# Designing a minibinder for a fungal HORMA domain protein

How can one small protein satisfy both the backbone of an exposed strand and an uneven surface of greasy and charged side chains? That is the problem posed by this site on a HORMA domain-containing protein from Xylariales, where a strand edge lies beside helices and loops. The binder has 68 residues. All structures here, and the effects of all changes, are inferred by computation rather than measured.

Target sequence: MEFTAEIRLVRLKEGHSIVEAAFSEAFRESLAVTALCAGYDGGHHAVFQCTDEPDLLAIVGYHNHEYPDADKLSSRIFELLTNVELLNVKLEAVQLALDSENIAILFSESQPADADSLPGKGDWSVSVPEGVNDHASEQTKRTWVHIVTSEDADRLSQIGSIKRFSKVMESRIVSQDAE

Starting binder: GRIRVDIRFFPYQEPVRVIVEVKGDKLIITFIDPDGNESEMEINFDPDDEENAPLLEYLRRAIDRFRR

The predicted pose of the binder on its target:
Amino acid sequence: MEFTAEIRLVRLKEGHSIVEAAFSEAFRESLAVTALCAGYDGGHHAVFQCTDEPDLLAIVGYHNHEYPDADKLSSRIFELLTNVELLNVKLEAVQLALDSENIAILFSESQPADADSLPGKGDWSVSVPEGVNDHASEQTKRTWVHIVTSEDADRLSQIGSIKRFSKVMESRIVSQDAE
Amino acid sequence: GRIRVDIRFFPYQEPVRVIVEVKGDKLIITFIDPDGNESEMEINFDPDDEENAPLLEYLRRAIDRFRR
Repeated sequence: MEFTAEIRLVRLKEGHSIVEAAFSEAFRESLAVTALCAGYDGGHHAVFQCTDEPDLLAIVGYHNHEYPDADKLSSRIFELLTNVELLNVKLEAVQLALDSENIAILFSESQPADADSLPGKGDWSVSVPEGVNDHASEQTKRTWVHIVTSEDADRLSQIGSIKRFSKVMESRIVSQDAE
Repeated sequence: GRIRVDIRFFPYQEPVRVIVEVKGDKLIITFIDPDGNESEMEINFDPDDEENAPLLEYLRRAIDRFRR
């Protein structure tokens, strides 16, 4: 079974917020379906909001490439959001984010000099253009993505510009009825 | 079969429960808030659209995968 761990960066369109009914309605549908399509870790997904840029959201979770694109199942969220970037990232970094309520993320074009000595989890990630089925495309770019819990954010901010996020929503498959 | 997905909206402690089931050409999604109020939505797949049969089969297999 083949999957990737992902961070999707999106922005709320003008006039929308995470506290409005339209947001919760659109995301309940989307996250429930996305959990089915994940194929890993009980379909655990989360939505994080950037502290200093409240319109910036990070949708964190997993995608199983053996199955159709789940975005066709839930189109309502695209009325509320503008896509910024989709990143395929290391599993351990996504796991750290999903296990945490507050995180900081460094996005960098270069690897930090002492990456292995930094707290948290970091590695190269690949930006995936929307609608592209060939992951070996020359048009993909690499970004170093490093995630820490909020307690370690100051260590990471000394390396580069970070963004701080708070979890606002999460979903997980918790049971299955046979019939 | 069918599955339960819990969706937690922070800072609230209790999740919204979401039941997902495939019935024929429909995906049935039932939302149950912490107070027990229910609402339901259906996603209907046009049977004349050739892309829908593989999608429905994928969803049935995804639901069955979590049986184990």

At the outset, the binder's first strand pairs with the target's backbone from Val168 to Val174, while its helix lies against the target's Leu36, Cys37, Tyr67, Pro68 and Leu73. Each variant is made from and compared with the baseline, the best design so far. Changes always refer to binder residues.

## Variant 1

Q: What follows from changing Arg8 to Leu in the first strand, with Tyr58 to Glu and Arg67 to Gly in the helix?

A: Predicted affinity is lower, and the baseline stays. Originally, Arg8 makes a backbone hydrogen bond with the target's Glu170. Tyr58 bonds to the backbone of target Cys37 and rests on Cys37, Tyr67 and Pro68, while Arg67 only grazes the target. The variant cannot be placed reliably, so its contacts are unknown and no single change can be blamed.

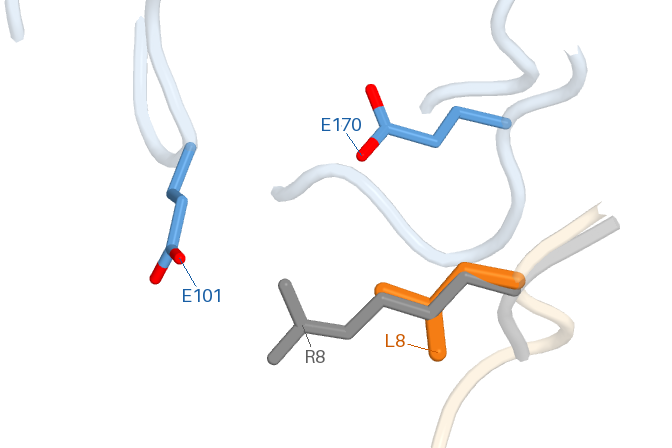
Arg8 to Leu, overlaid on the baseline pose near target Glu101 and Glu170, with the old side chain gray, the new one orange and target residues blue. Each close-up shows one of several predicted models, with close polar atoms joined by dashes; the discussion ignores those that don't recur across predictions.

## Variant 2

Q: How does the binder fare with Arg4 to Tyr and Arg8 to Tyr in the first strand, Ile43 to His in a loop, and Arg67 to Gln?

A: The set is predicted to be harmless, but brings no gain and is not kept. Both tyrosines preserve the backbone bonds, to target Val174 and Glu170, which need no particular side chain. Tyr4 leans on Gln176 instead of Val174. His43 gains a hydrogen bond to target Glu29 and Gln67 settles against Gln176, while binder Phe10 leaves target Glu101.

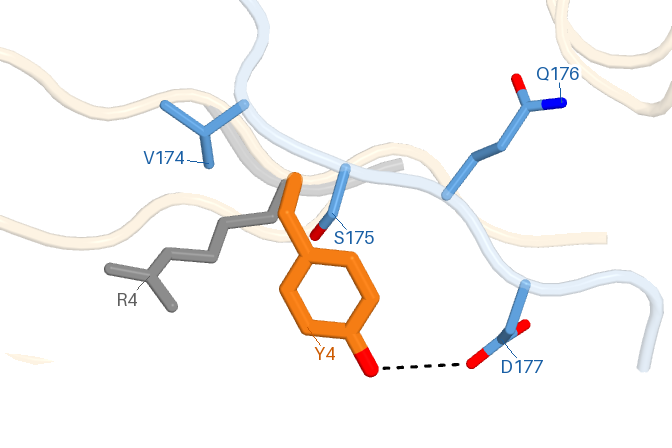
Arg4 to Tyr, with target Val174, Ser175, Gln176 and Asp177.

## Variant 3

Q: What does Phe9 to Asp, in the first strand, do alone?

A: It is predicted to be harmful and is dropped. Phe9 lies against the target's Ser24 and Met169. Asp9 keeps Met169 and forms a salt bridge with target Arg28, which binder Val16 now touches too. However, binder Phe10 loses its packing on Met169 and Glu170, and binder Arg8 comes near the like charge of target Lys167. These disturbances may outweigh the new ion pair.

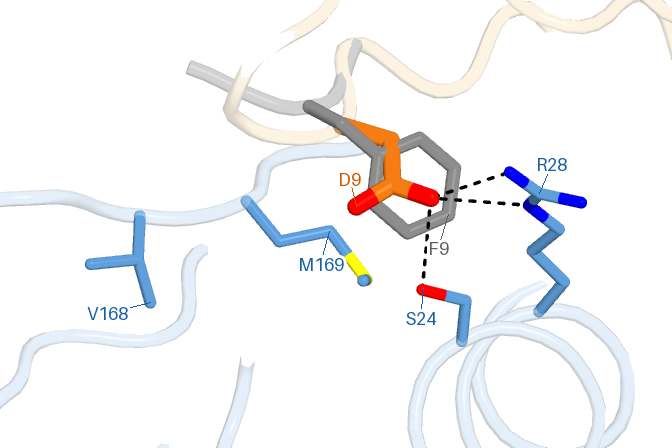
Phe9 to Asp, with target Ser24, Arg28, Val168 and Met169.

## Variant 4

Q: What is the effect of Tyr58 to Arg in the helix?

A: Predicted affinity is about the same, so the baseline stands. Arg58 only brushes the target's Glu66, Tyr67 and Pro68, giving up the tyrosine's packing and its bond to Cys37. Binder Phe10 also loses target Met169. The contacts do not explain why these losses cost so little.

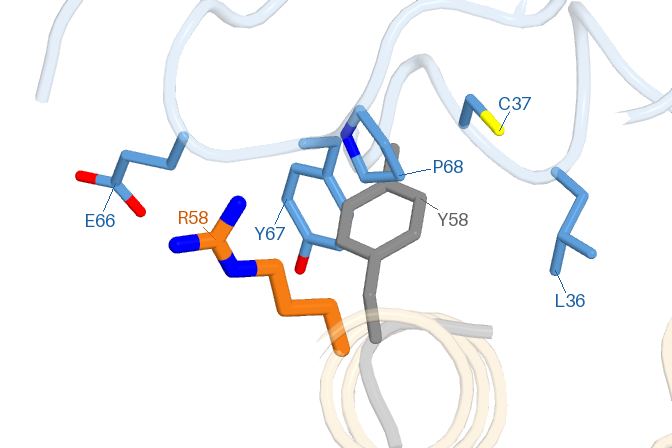
Tyr58 to Arg, with target Leu36, Cys37, Glu66, Tyr67 and Pro68.

## Variant 5

Q: What happens with Gly1 to His at the N-terminus, plus Val5 to Gln and Arg8 to Tyr in the first strand?

A: Predicted affinity is far lower, and the changes are discarded. No dependable pose emerges. In the baseline, Gly1 grazes target Ala178, and Val5 sits lightly against Ala32 and Ser171 to Ile173. Since Tyr8 is tolerated in variant 2, a longer, polar Gln5 in this largely nonpolar spot is a plausible cause, though it is not tested alone.

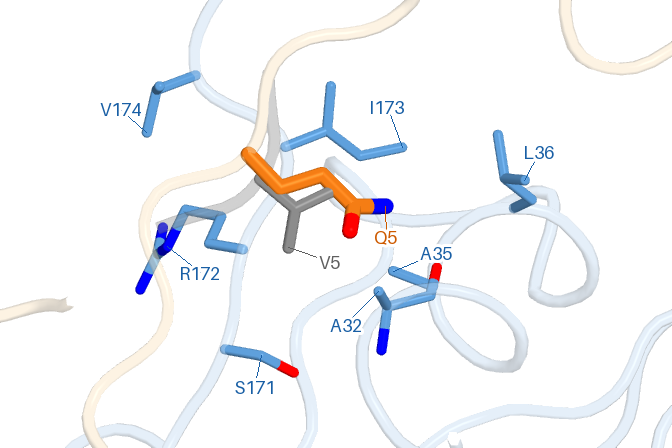
Val5 to Gln, overlaid on the baseline pose among target Ala32, Ala35, Leu36 and Ser171 to Val174.

## Variant 6

Q: What does Arg8 to Leu do by itself?

A: The change is predicted to be harmful and is not kept. The complex has no reliable pose, so this change could account for variant 1. Arg8's backbone bond to target Glu170 does not explain the result, as leucine could make it too. Nor is lost charge a sufficient reason, given the uncharged Tyr8 in variant 2.

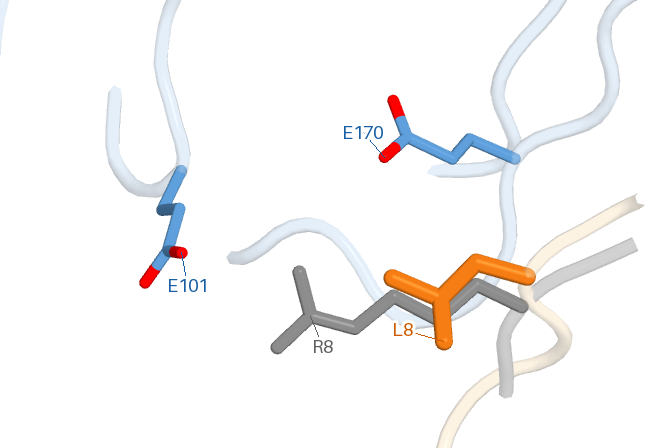
Arg8 to Leu, overlaid on the baseline pose beside target Glu101 and Glu170.

## Variant 7

Q: How does Arg67 to Tyr, at the end of the helix, turn out?

A: It is predicted to be harmless, with no gain to carry forward. Arg67 skims the target's Gln176 and Ala178, and the tyrosine finds no lasting partner. Elsewhere, binder Phe31 picks up target Glu29. Position 67 seems too peripheral to matter much.

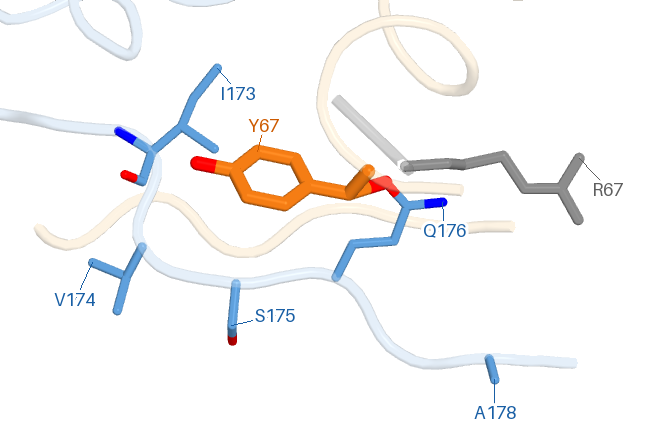
Arg67 to Tyr, with target Ile173 to Gln176 and Ala178.

## Variant 8

Q: What comes of Phe9 to Met in the first strand, Met41 to Phe and Ile43 to Arg in a loop, and Leu55 to Trp in the helix?

A: Together they lower predicted affinity, and the baseline is retained. Beforehand, Phe9 touches target Ser24 and Met169, Met41 rests on Glu29, Ile43 grazes Glu29 and Leu73, and Leu55 sits on Pro68 and Leu73. Three replacements are larger, so crowding is possible, but without a trustworthy pose the cause stays open.

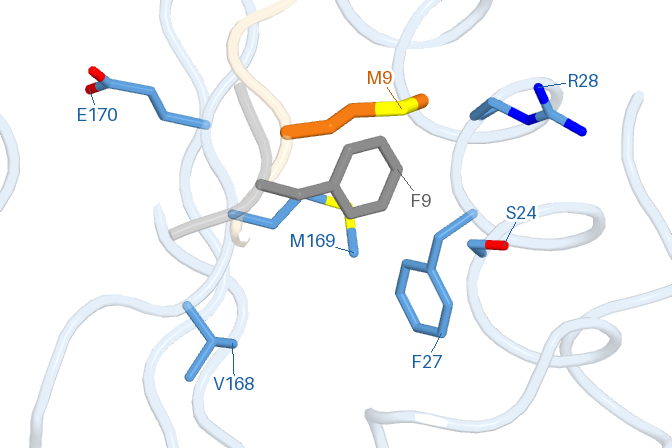
Phe9 to Met, overlaid on the baseline pose near target Ser24, Phe27, Arg28 and Val168 to Glu170.

## Variant 9

Q: What is the result of Ile7 to Trp in the first strand?

A: Predicted affinity falls sharply, and Ile7 stays. The isoleucine fits between the target's helix, at Arg28 and Leu31, and its strand, at Met169 and Ser171. With tryptophan, the binder has no convincing placement. The large, rigid ring probably cannot fit this space while the strands remain paired.

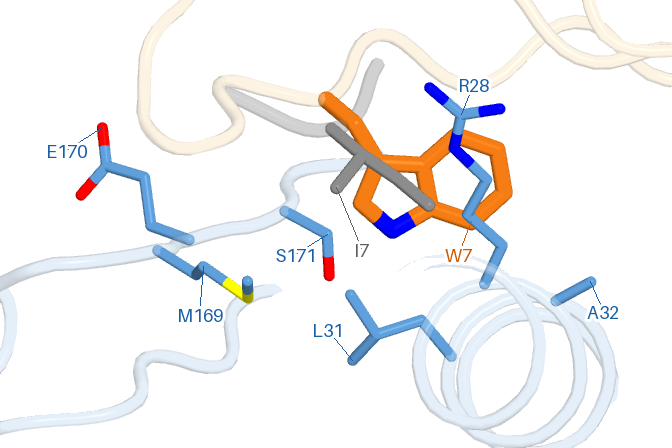
Ile7 to Trp, with target Arg28, Leu31, Ala32 and Met169 to Ser171.

## Variant 10

Q: What if Phe9 to Ser in the first strand is combined with Glu51 to Asp and Ile63 to Thr in the helix?

A: Predicted affinity is higher, and this becomes the baseline. Ser9 only skims target Val168 and Met169. Asp51 gives up the salt bridge to Lys72 and grazes Pro68, while Thr63 loses a faint contact with Leu36. Binder Leu55 gains target Leu36, Tyr58 moves from Cys37 to Gly39, and Phe66 leaves Ile173.

Each changed residue touches less, so the benefit may come from the helix resettling, though no one change can be credited. Evidently position 9 need not be aromatic.

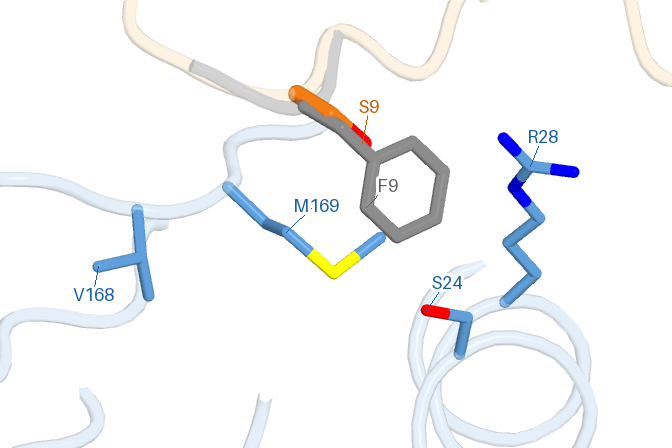
Phe9 to Ser, with target Ser24, Arg28, Val168 and Met169.

## Variant 11

Q: What does Arg4 to Ile do in the first strand?

A: It is predicted to be helpful and joins the baseline. Arg4 makes a backbone bond with target Val174 and lies against Val174 and Gln176. Ile4 keeps that bond, adds another with Ser175, and contacts Val174 and Asp177. Its branched side chain favors strand geometry and may steady the end of the pairing.

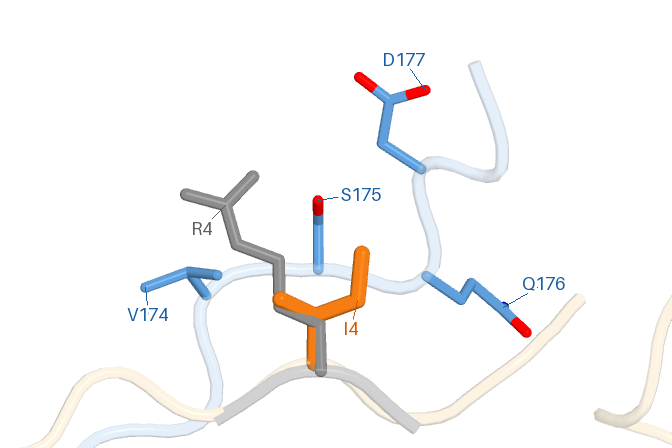
Arg4 to Ile, with target Val174, Ser175, Gln176 and Asp177.

## Variant 12

Q: How does the design respond to Leu55 to Tyr in the helix?

A: Predicted affinity drops, so leucine remains. In this baseline, Leu55 nestles among target Leu36, Cys37, Tyr67 and Pro68, whereas Tyr55 reaches only Pro68 and Leu73. Binder Pro54 loses target Tyr67, and binder Tyr58 loses both its packing on target Tyr40 and a bond to that residue's backbone. The bigger ring probably displaces the helix.

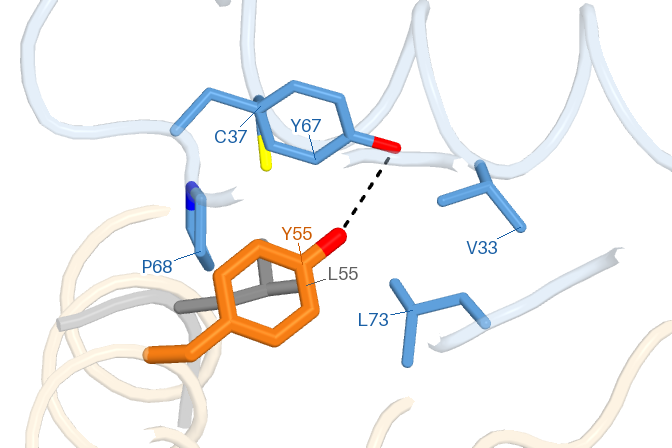
Leu55 to Tyr, with the old binder overlaid on the new pose near target Val33, Cys37, Tyr67, Pro68 and Leu73.

## Variant 13

Q: What follows from Asp6 to Glu in the first strand, Leu27 to Pro in the third, and Pro54 to Asn and Phe66 to Tyr in the helix?

A: The combination raises predicted affinity and becomes the baseline. Glu6 preserves the backbone bond with target Arg172 and the contact with Val174. Asn54 still touches Tyr67 and adds a hydrogen bond to the backbone of Glu66. Unlike Phe66, which has no stable partner, Tyr66 bonds to target Asp41 and rests on Gln176.

Pro27 gives up target Leu36, as does Leu55, and Ile7 leaves Ser171. Meanwhile, binder Phe31 gains Glu29 and Ala32, and Met41 gains Val33. The new hydrogen bonds may contribute, but neither is isolated.

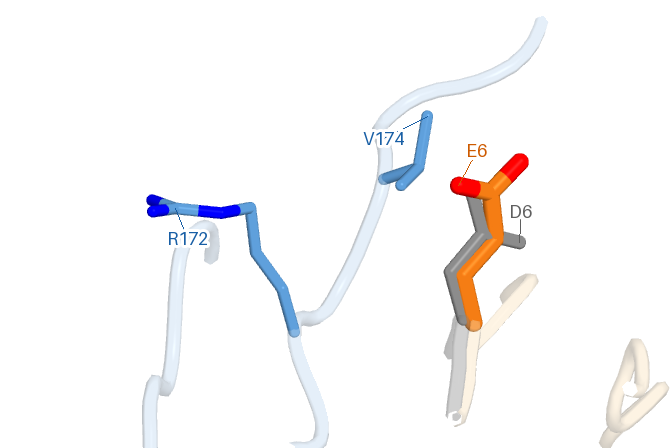
Asp6 to Glu, with target Arg172 and Val174.

## Variant 14

Q: What happens with Glu6 to Ala and Ile7 to Thr in the first strand, plus Leu55 to Met and Tyr58 to Phe in the helix?

A: The set is predicted to be very harmful and is left behind. No credible pose results. In the baseline, Glu6 pairs with target Arg172, Ile7 lies on Arg28 and Leu31, Leu55 meets Cys37, Tyr67 and Pro68, and Tyr58 covers Gly39, Tyr40 and Tyr67. A smaller, polar Thr7 might fill its space poorly, but any of the four could contribute.

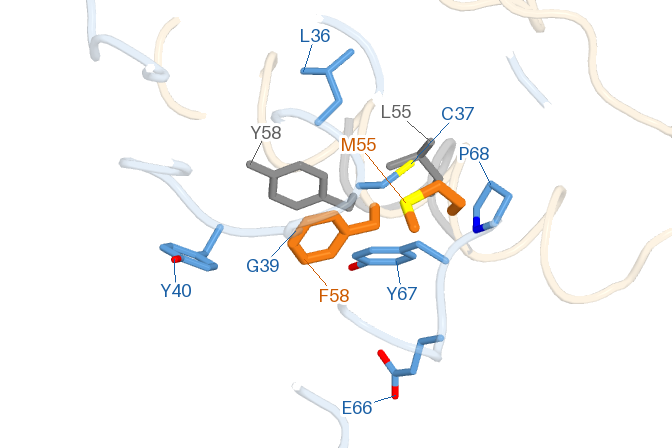
Tyr58 to Phe and Leu55 to Met, overlaid on the baseline pose near target Leu36, Cys37, Gly39, Tyr40 and Glu66 to Pro68.

## Variant 15

Q: What is the effect of Phe31 to Arg in the third strand?

A: Predicted affinity is lower, and Phe31 is kept. Its ring covers target Arg28, Glu29 and Ala32, and Arg31 exchanges all this for a salt bridge with Glu25. Binder Gln13 and Val16 now reach target Arg28, Ile7 trades Leu31 for Met169, and Met41 loses Val33. Nonpolar cover on this helix seems to be worth more than the ion pair.

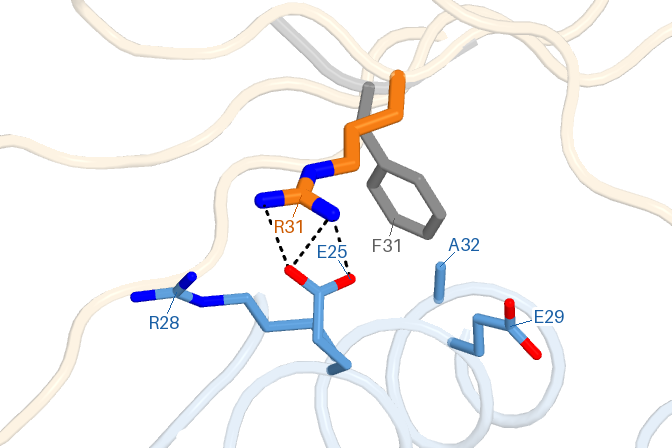
Phe31 to Arg, with target Glu25, Arg28, Glu29 and Ala32.

## Variant 16

Q: How do Arg2 to Tyr and Ile43 to Phe in loops, Arg8 to Pro in the first strand, and Tyr66 to Phe in the helix fare together?

A: Predicted affinity is much lower, leaving the baseline unchanged. Pro8 touches target Glu170 but loses the backbone bond, and nearby binder Phe10 loses its bond with Val168 and its packing on Glu101 and Lys167. Phe66 gives up the bond to Asp41 and shifts from Gln176 to Asp177. Phe43 loosens on Leu73, while Tyr2, replacing an arginine that grazes Gln176, reaches Ala178. Proline has no backbone NH to donate, making disrupted strand pairing a likely cause, though not an isolated one.

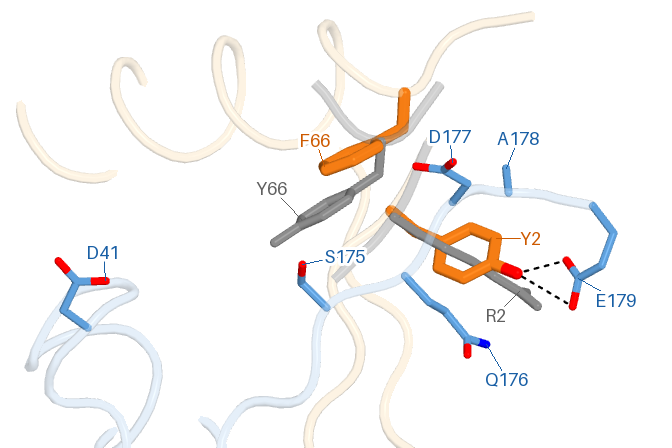
Tyr66 to Phe and Arg2 to Tyr, with target Asp41 and Ser175 to Glu179.

## The final design and what the target wants

The best design is variant 13, which also carries the changes from variants 10 and 11. Its modelled interface is confident, and its predicted affinity is far higher than that of the start.

Final binder: GRIIVEIRSFPYQEPVRVIVEVKGDKPIITFIDPDGNESEMEINFDPDDEDNANLLEYLRRATDRYRR

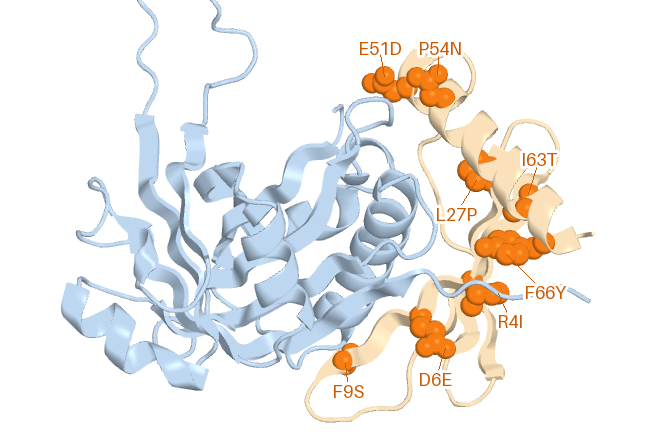
The final complex, with the target pale blue, the binder pale orange and side chains that differ from the start as orange spheres.

The predictions favor an unbroken strand pairing, with binder positions 4, 6, 8 and 10 bonded to target Val174, Arg172, Glu170 and Val168. Isoleucine is preferred over arginine at 4, and arginine over leucine at 8, where proline is best avoided. Phe10, never varied, spreads across target Glu101 and Lys167 to Glu170.

Against the target's helix from Arg28 to Cys37, the predictions favor nonpolar side chains of fitting size: Val5, Ile7 and Phe31, supported by Val18, Val20, Ile29 and Met41. Leu55 suits the patch formed by target Cys37, Tyr67 and Pro68. At the rim, Asn54 and Tyr66 offer hydrogen bonds and Arg65 pairs with target Asp41, although their separate worth is untested. Position 67 is permissive, and position 58 accepts arginine in the starting design.

The predictions argue against bulky rings at 7 and 55, and against trading packing for a salt bridge, as Asp9 and Arg31 do.